Scientist: What surface does this nanobody cover?

Colleague: A mostly helical face of a TrmB N-terminal domain-containing transcription regulator from Ignisphaera, with hydrophobic side chains, charged residues and some loop.

Scientist: The target sequence is: MSQQQDLVLKIVELLKYLEVLEGDEKTSHTLDELSKRWGVDADRARGILRKLRREGFVRRTRSGRYKLTLAAKVLIRIYKRVKR

The starting nanobody is: EVQLVESGGGVVQPGGSLRLSCAASGFAISSKAMYWYRQAAGIERELIASIYNGGLTVYVDSVKGRFTISRDNSENTMYLQMNSLRAEDTGLYYCASFDEESDSDDISPLYWGQGTLVTVSS

Modelled complex:
């Protein structure tokens, strides 16, 4: 499998989690809300958030909630334009 | 004060290569997503490449496989290696970043360099 295909698959997995947050009427979420929305337990949700925060796609607000960053919105736009 | 300064542009023949630099000051380049845009005459700036905090890179199809974005955190500098250049790559190249702590809903980059000109001519 080419390196390009591996990269796309990794991005698609991250996009699955990010798109759930993009489509939500709320702009920020608690850990418990994300756990429910992603269908995973709290430990798994923390692991997903760690990856998303490491890349800068999600940030933790001062009230301890989580939001998409502008970088995540740009990434989603890039992939939607490419897939069209 | 945030500043971005591009360099490395020039005139090359089709099939040639150039390496652009974006020297940043006022913030650590590893703390923000960083972007390369280009602008041909009479056209709006277009995003061509991005690099994210953890090192993930993403390219638009027109440059994928030919261009490579990278960074050197110790020099606080981002790079764009451009190979197999084509006439349609001619344009002014900008590096850019966002202010992720802004309350703005505008997804346009907040900080821009002044640009470096790349001319691909036969």
């Amino acid at each position: 499998m080419s390196q390009q295909q591996d990269l796309v698959l990794k991005i698609v997995e991250l996009l699955k989690y990010l798109e759930v947050l993009e489509g939500d009427e709320k702009t920020s979420h608690t850990l418990d809300e994300l756990s429910k929305r992603w269908g995973v337990d709290a430990d798994r949700a923390r692991g997903i958030l760690r990856k998303l925060r490491r890349e800068g796609f999600v940030r933790r607000t001062r009230s301890g909630r989580y939001k998409l960053t502008l970088a995540a919105k740009v990434l989603i736009r890039i992939y939607k334009r490419v897939k069209r | 004060e945030v500043q971005l300064v591009e360099s490395g542009g020039g005139v090359v023949q089709p099939g040639g290569s150039l390496r652009l630099s974006c020297a940043a000051s006022g913030f650590a380049i590893s703390s923000k997503a960083m972007y390369w845009y280009r602008q041909a005459a009479g056209i709006e700036r277009e995003l061509i490449a991005s690099i994210y905090n953890g090192g993930l890179t993403v390219y638009v199809d027109s440059v994928k496989g030919r261009f490579t974005i990278s960074r050197d955190n110790s020099e606080n500098t981002m790079y764009l290696q451009m190979n197999s250049l084509r006439a349609e790559d001619t344009g002014l190249y900008y590096c850019a970043s966002f202010d992720e702590e802004s309350d703005s809903d505008d997804i346009s980059p907040l900080y821009w360099g002044q640009g470096t000109l790349v001319t691909v001519s036969s």

Numbering runs sequentially along each chain, without an antibody scheme. What kind of evidence do we have?

Colleague: All structures and binding effects here are computed, and none is measured.

Scientist: How does a design with Y52R, G54D and V58N in CDR2 fare?

Colleague: Predicted binding is far weaker, with no reliable pose. In the parent, the best design so far, Tyr52 rests against target Phe57 and Ala71, Val58 meets target Leu75 and Ile78, and Gly54's backbone hydrogen-bonds to target Arg54 and Glu55. Polar replacements may suit that hydrophobic patch poorly, but their effects can't be separated.

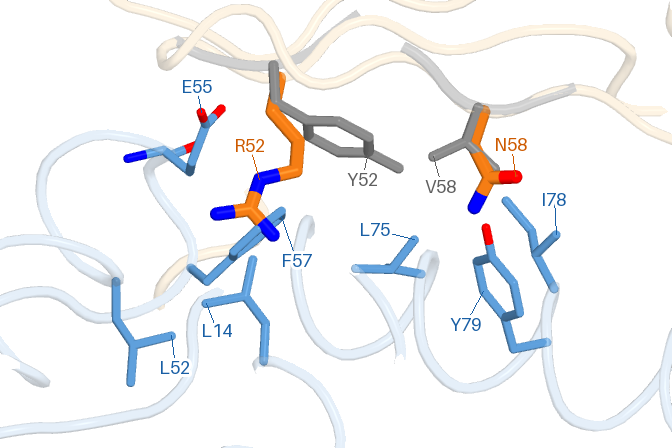
Y52R and V58N overlaid on the parent's pose near target Phe57, Leu75 and Ile78, with old side chains gray, new ones orange and target residues blue. These views use one predicted model apiece and draw its polar contacts as dashes; the text counts only contacts that most of the models share.

Scientist: What about E101D in CDR3?

Colleague: Predicted binding is about the same. Binder Glu101 has no steady contact, and the shorter aspartate only grazes target Arg59. The parent stays.

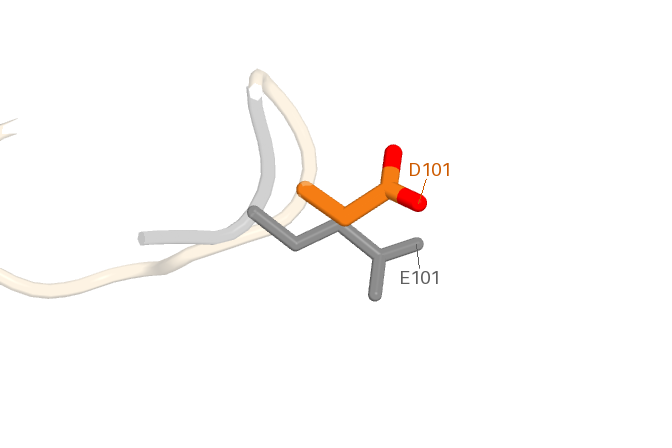
E101D, with no target residue close enough to draw.

Scientist: And E100V next door?

Colleague: Again, no real predicted change, so it isn't kept. Binder Glu100 hydrogen-bonds to the backbone of target Ala71, whereas valine just brushes target Gly56, Thr69 and Leu70. That bond seems dispensable here.

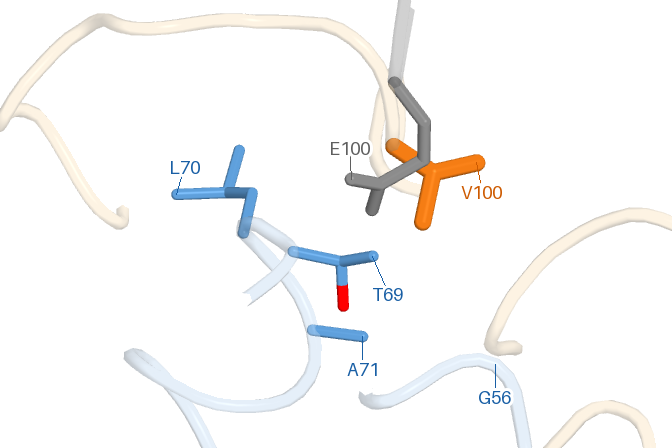
E100V beside target Gly56, Thr69, Leu70 and Ala71.

Scientist: What do V58M, F98L and I107L do together?

Colleague: They give a predicted gain, and this design becomes the parent. The longer Met58 packs against target Ile11 and Leu75. In CDR3, Leu98 keeps target Leu70 and trades Val74 for Ala71, while Leu107 settles against target Lys73, where isoleucine only skimmed the helix. Binder Gly55 gains a backbone hydrogen bond to target Glu55, though binder Tyr52 leaves target Ala71. A better hydrophobic fit is plausible, but no single mutation can take the credit.

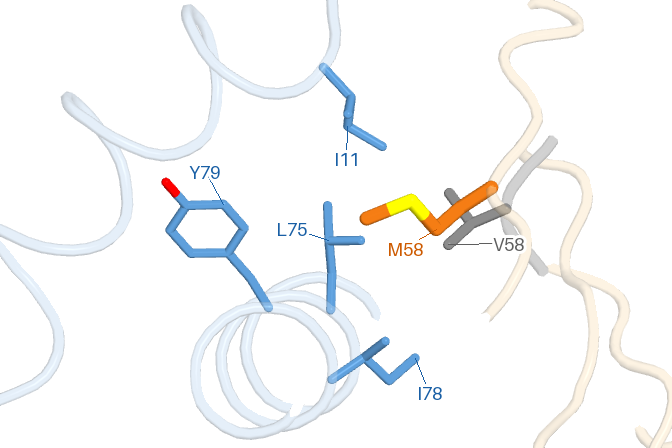
V58M among target Ile11, Leu75, Ile78 and Tyr79.

Scientist: And S108T in CDR3?

Colleague: Predicted binding is stronger, so it carries forward. Neither serine nor threonine touches the target steadily, and the contacts don't explain the gain.

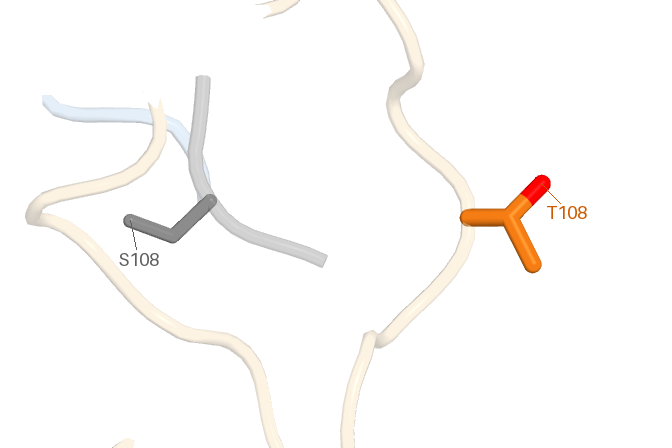
S108T, with the old binder overlaid on the new pose and no target residue nearby.

Scientist: What happens with N53Y, G55H and L56I?

Colleague: A large predicted loss, without a dependable pose. All three original CDR2 residues hydrogen-bond to target Glu55 through their backbones, and Leu56 also packs against target Leu7, Ile11 and Phe57. Added bulk and altered branching may distort this turn.

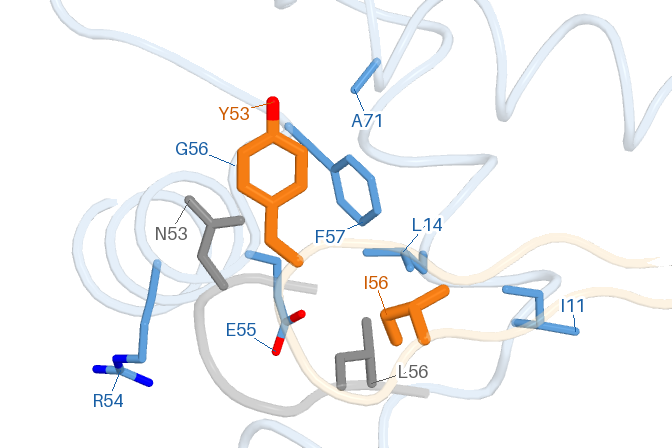
L56I and N53Y near target Ile11, Glu55 and Phe57.

Scientist: How about E100D?

Colleague: Predicted binding holds level, and the parent stays. Glutamate hydrogen-bonds to the backbones of target Leu70 and Ala71, while the shorter aspartate reaches only the first. As with valine, the bond to Ala71 appears to matter little.

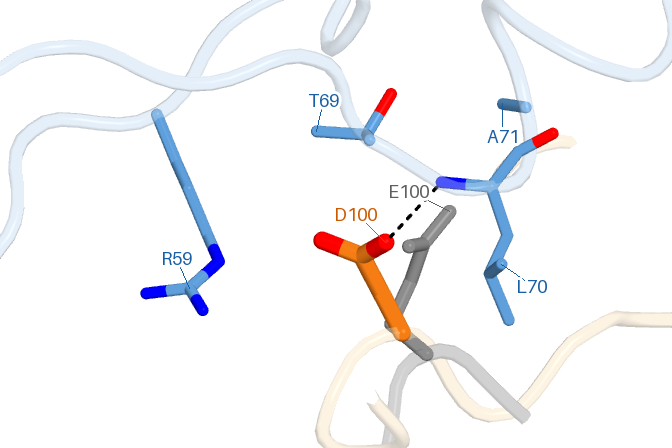
E100D beside target Thr69, Leu70 and Ala71.

Scientist: And N53Y with G55K and D105E?

Colleague: Predicted binding is much weaker. Binder Tyr53 keeps the backbone bond to target Glu55, but Lys55 loses the one glycine makes. In CDR3, position 105 loses a faint touch on target Arg77, and Glu100 loses its contacts with target Thr69 and Leu70. The turn may need glycine's backbone freedom, though this design doesn't isolate that.

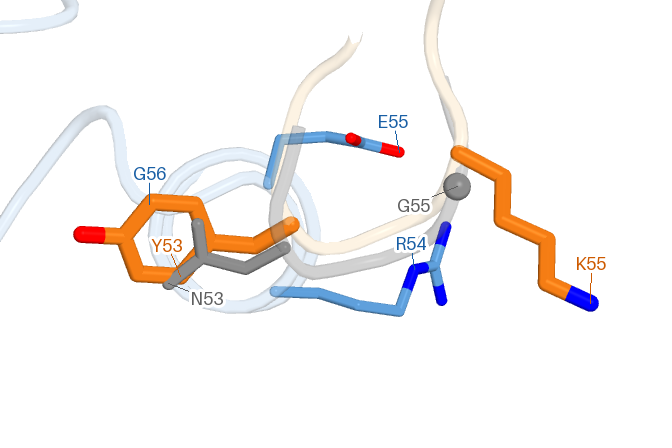
N53Y and G55K beside target Arg54, Glu55 and Gly56.

Scientist: What does L110H do in CDR3?

Colleague: It brings a predicted gain and joins the parent. Leucine has no steady contact, and the more polar histidine only grazes target Leu70, too little to explain the result.

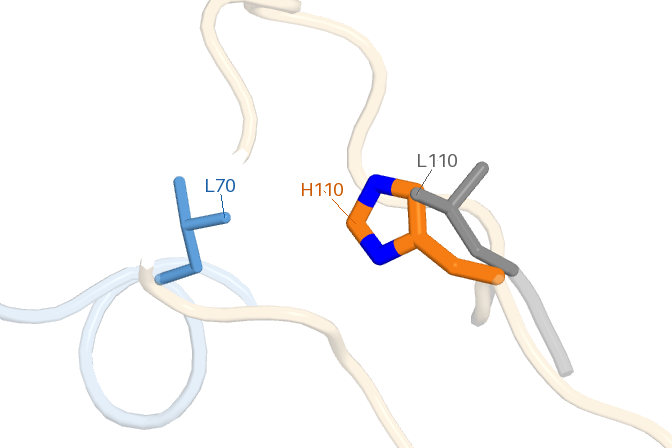
L110H near target Leu70.

Scientist: And Y52F?

Colleague: That is a predicted loss. Tyrosine lies against target Glu55 and Phe57, whereas phenylalanine meets target Phe57 and Leu75. Binder Leu98 also loses target Ala71. The hydroxyl may help hold the ring toward the polar edge of the patch.

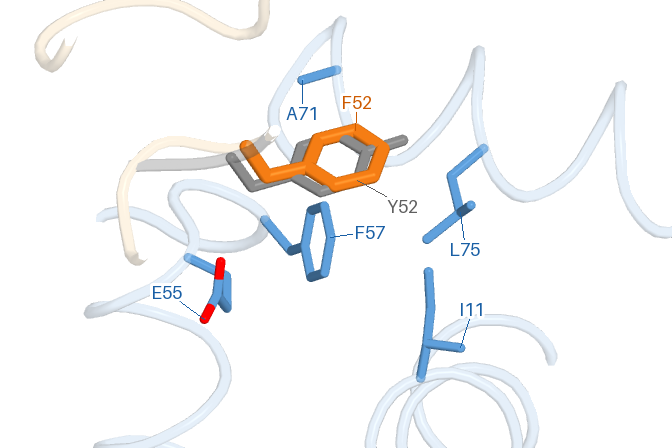
Y52F among target Glu55, Phe57, Ala71 and Leu75.

Scientist: What about Y52R, G54I and L98F?

Colleague: Predicted binding is far weaker, and the pose changes. Binder Arg52 forms a salt bridge with target Glu55, and Phe98 packs against target Gly56, Arg59, Thr69 and Ala71. Binder Ile54 meets target Leu7 and Ile11 but lacks glycine's backbone bonds. Attractive new contacts apparently don't make up for the original arrangement.

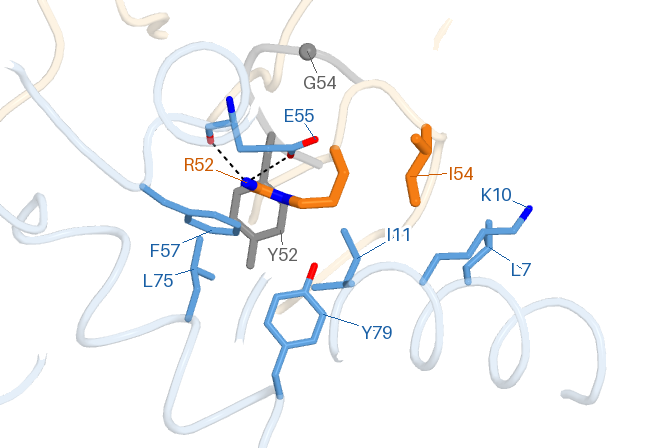
Y52R and G54I near target Leu7, Ile11, Glu55 and Phe57.

Scientist: How does S102L in CDR3 compare?

Colleague: It is essentially a predicted tie, and isn't kept. Either side chain merely brushes target Leu70. Binder Asp106 gains a backbone hydrogen bond to target Arg77, while binder Leu98 loses target Ala71.

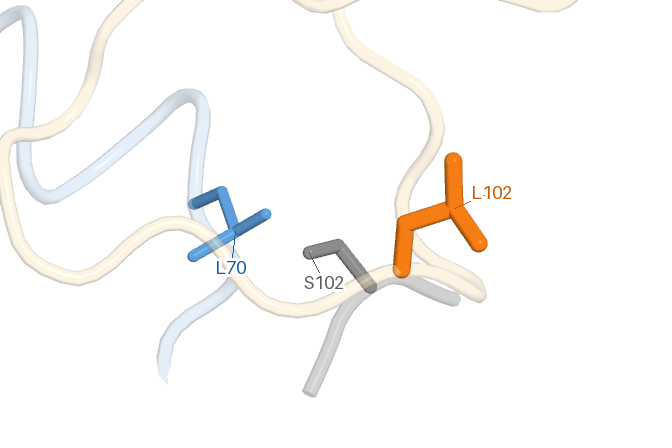
S102L near target Leu70.

Scientist: And G54Q, G55P and D99K?

Colleague: The predicted loss is large, and no pose is trustworthy. The parent's two glycines hydrogen-bond to target Glu55, while its Asp99 only skims target Leu70. Proline restricts the backbone and lacks an amide hydrogen, so a disrupted turn is plausible, though the charge reversal could contribute.

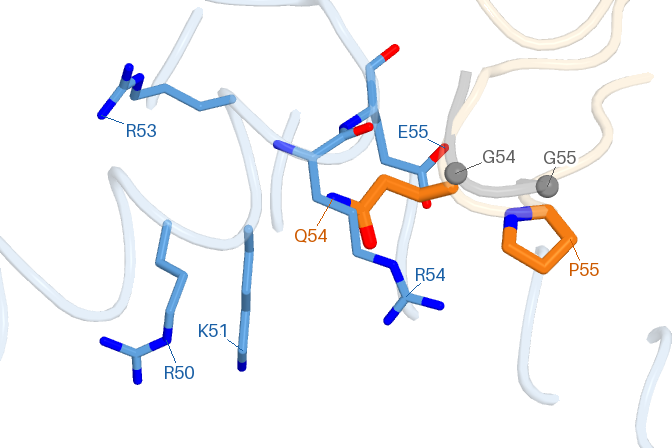
G54Q and G55P overlaid on the parent's pose near target Arg54 and Glu55.

Scientist: What about L107Y?

Colleague: Predicted binding hardly moves, so leucine stays. Tyrosine keeps target Val74 and Arg77 but drops Lys73, and binder Leu56 loses target Leu7. There seems to be room for a ring, without benefit.

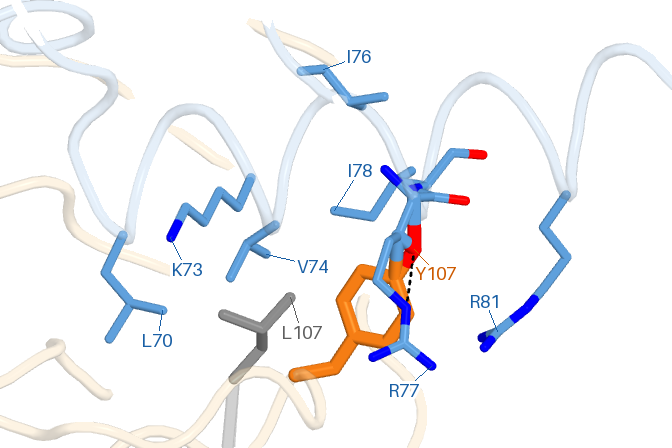
L107Y beside target Lys73, Val74 and Arg77.

Scientist: And Y52F, N53R and E100D together?

Colleague: Much weaker predicted binding. Binder Arg53 hydrogen-bonds to the backbone of the target's own Arg53, and binder positions 53 to 56 each lose a backbone bond to target Arg54 or Glu55. Binder Phe52 leaves target Glu55, and Asp100 makes only light contacts. New salt bridges from binder Asp103 and Asp105 to target Lys67 and Lys73 apparently can't compensate.

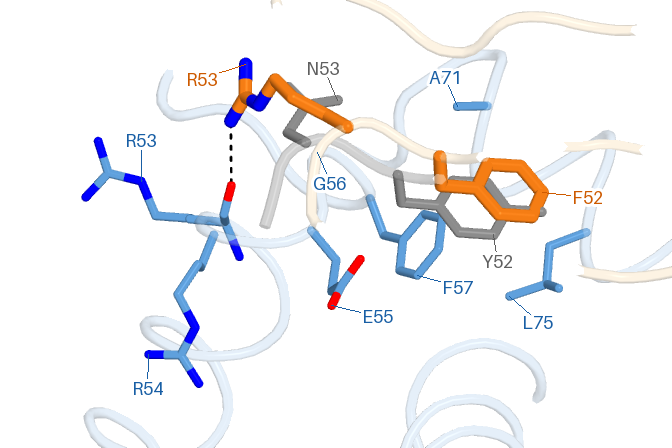
Y52F and N53R near target Arg53, Glu55 and Phe57.

Scientist: What does A33L do in CDR1?

Colleague: It causes a large predicted loss on its own, leaving no reliable pose. Alanine sits just within reach of target Ala71, so there is probably no space for leucine.

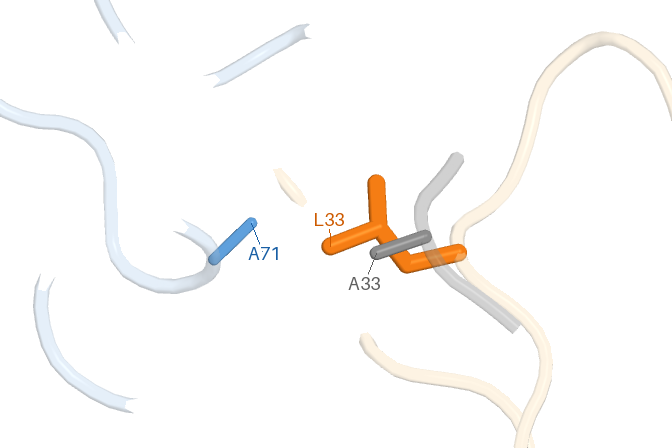
A33L beside target Ala71.

Scientist: How about Y52R, G54N and Y59H?

Colleague: Predicted binding is far weaker, and the pose is uncertain. This replaces the binder ring on target Phe57, a glycine bonded to target Arg54 and Glu55, and the tyrosine against target Gln4. Every design with Arg52 also replaces binder Gly54, so their effects remain entangled.

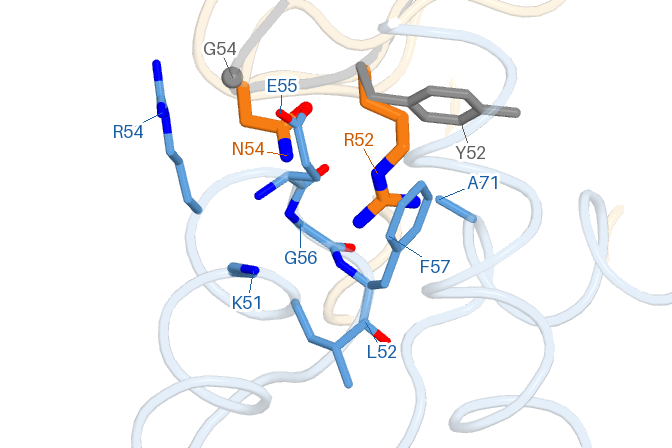
Y52R and G54N overlaid on the parent's pose near target Arg54, Glu55 and Phe57.

Scientist: And Y35W in CDR1?

Colleague: A predicted loss. Tryptophan keeps tyrosine's contact with target Val74 and adds Ala71, and binder Tyr52 gains target Leu75. However, binder Leu98 loses target Ala71, and binder Leu56 loses target Leu7. The larger ring may displace its neighbors.

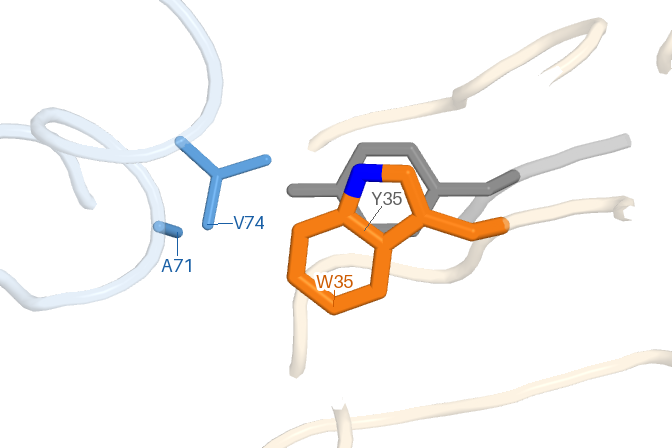
Y35W beside target Ala71 and Val74.

Scientist: Which design is best overall?

Colleague: The one carrying V58M, F98L, I107L, S108T and L110H, with far stronger predicted binding than the start and a confidently modelled interface. Its sequence is: EVQLVESGGGVVQPGGSLRLSCAASGFAISSKAMYWYRQAAGIERELIASIYNGGLTMYVDSVKGRFTISRDNSENTMYLQMNSLRAEDTGLYYCASLDEESDSDDLTPHYWGQGTLVTVSS

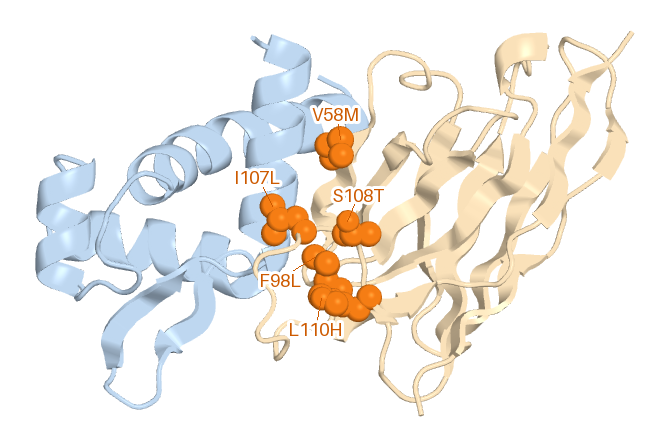
The final complex, with the target pale blue, the binder pale orange and side chains that differ from the start as orange spheres.

Scientist: So what does this target want from a binder?

Colleague: The predictions favor a CDR2 turn of Asn53, Gly54, Gly55 and Leu56 whose backbone hydrogen-bonds to target Arg54 and Glu55. Around it, they favor binder Tyr52 on target Phe57, and flexible hydrophobic side chains, Leu56 and Met58, on target Ile11. Binder Tyr35, Leu47, Leu98 and Leu107 cover the target helix from Leu70 to Ile78. Binder Thr108 and His110 are favored for unclear reasons, while positions 100 to 102 tolerate the single mutations tried.

The predictions argue against extra bulk at binder positions 33 and 35, and against removing Tyr52's hydroxyl. They also disfavor rebuilding the CDR2 turn, even where new salt bridges form, although that evidence comes entirely from combined mutations.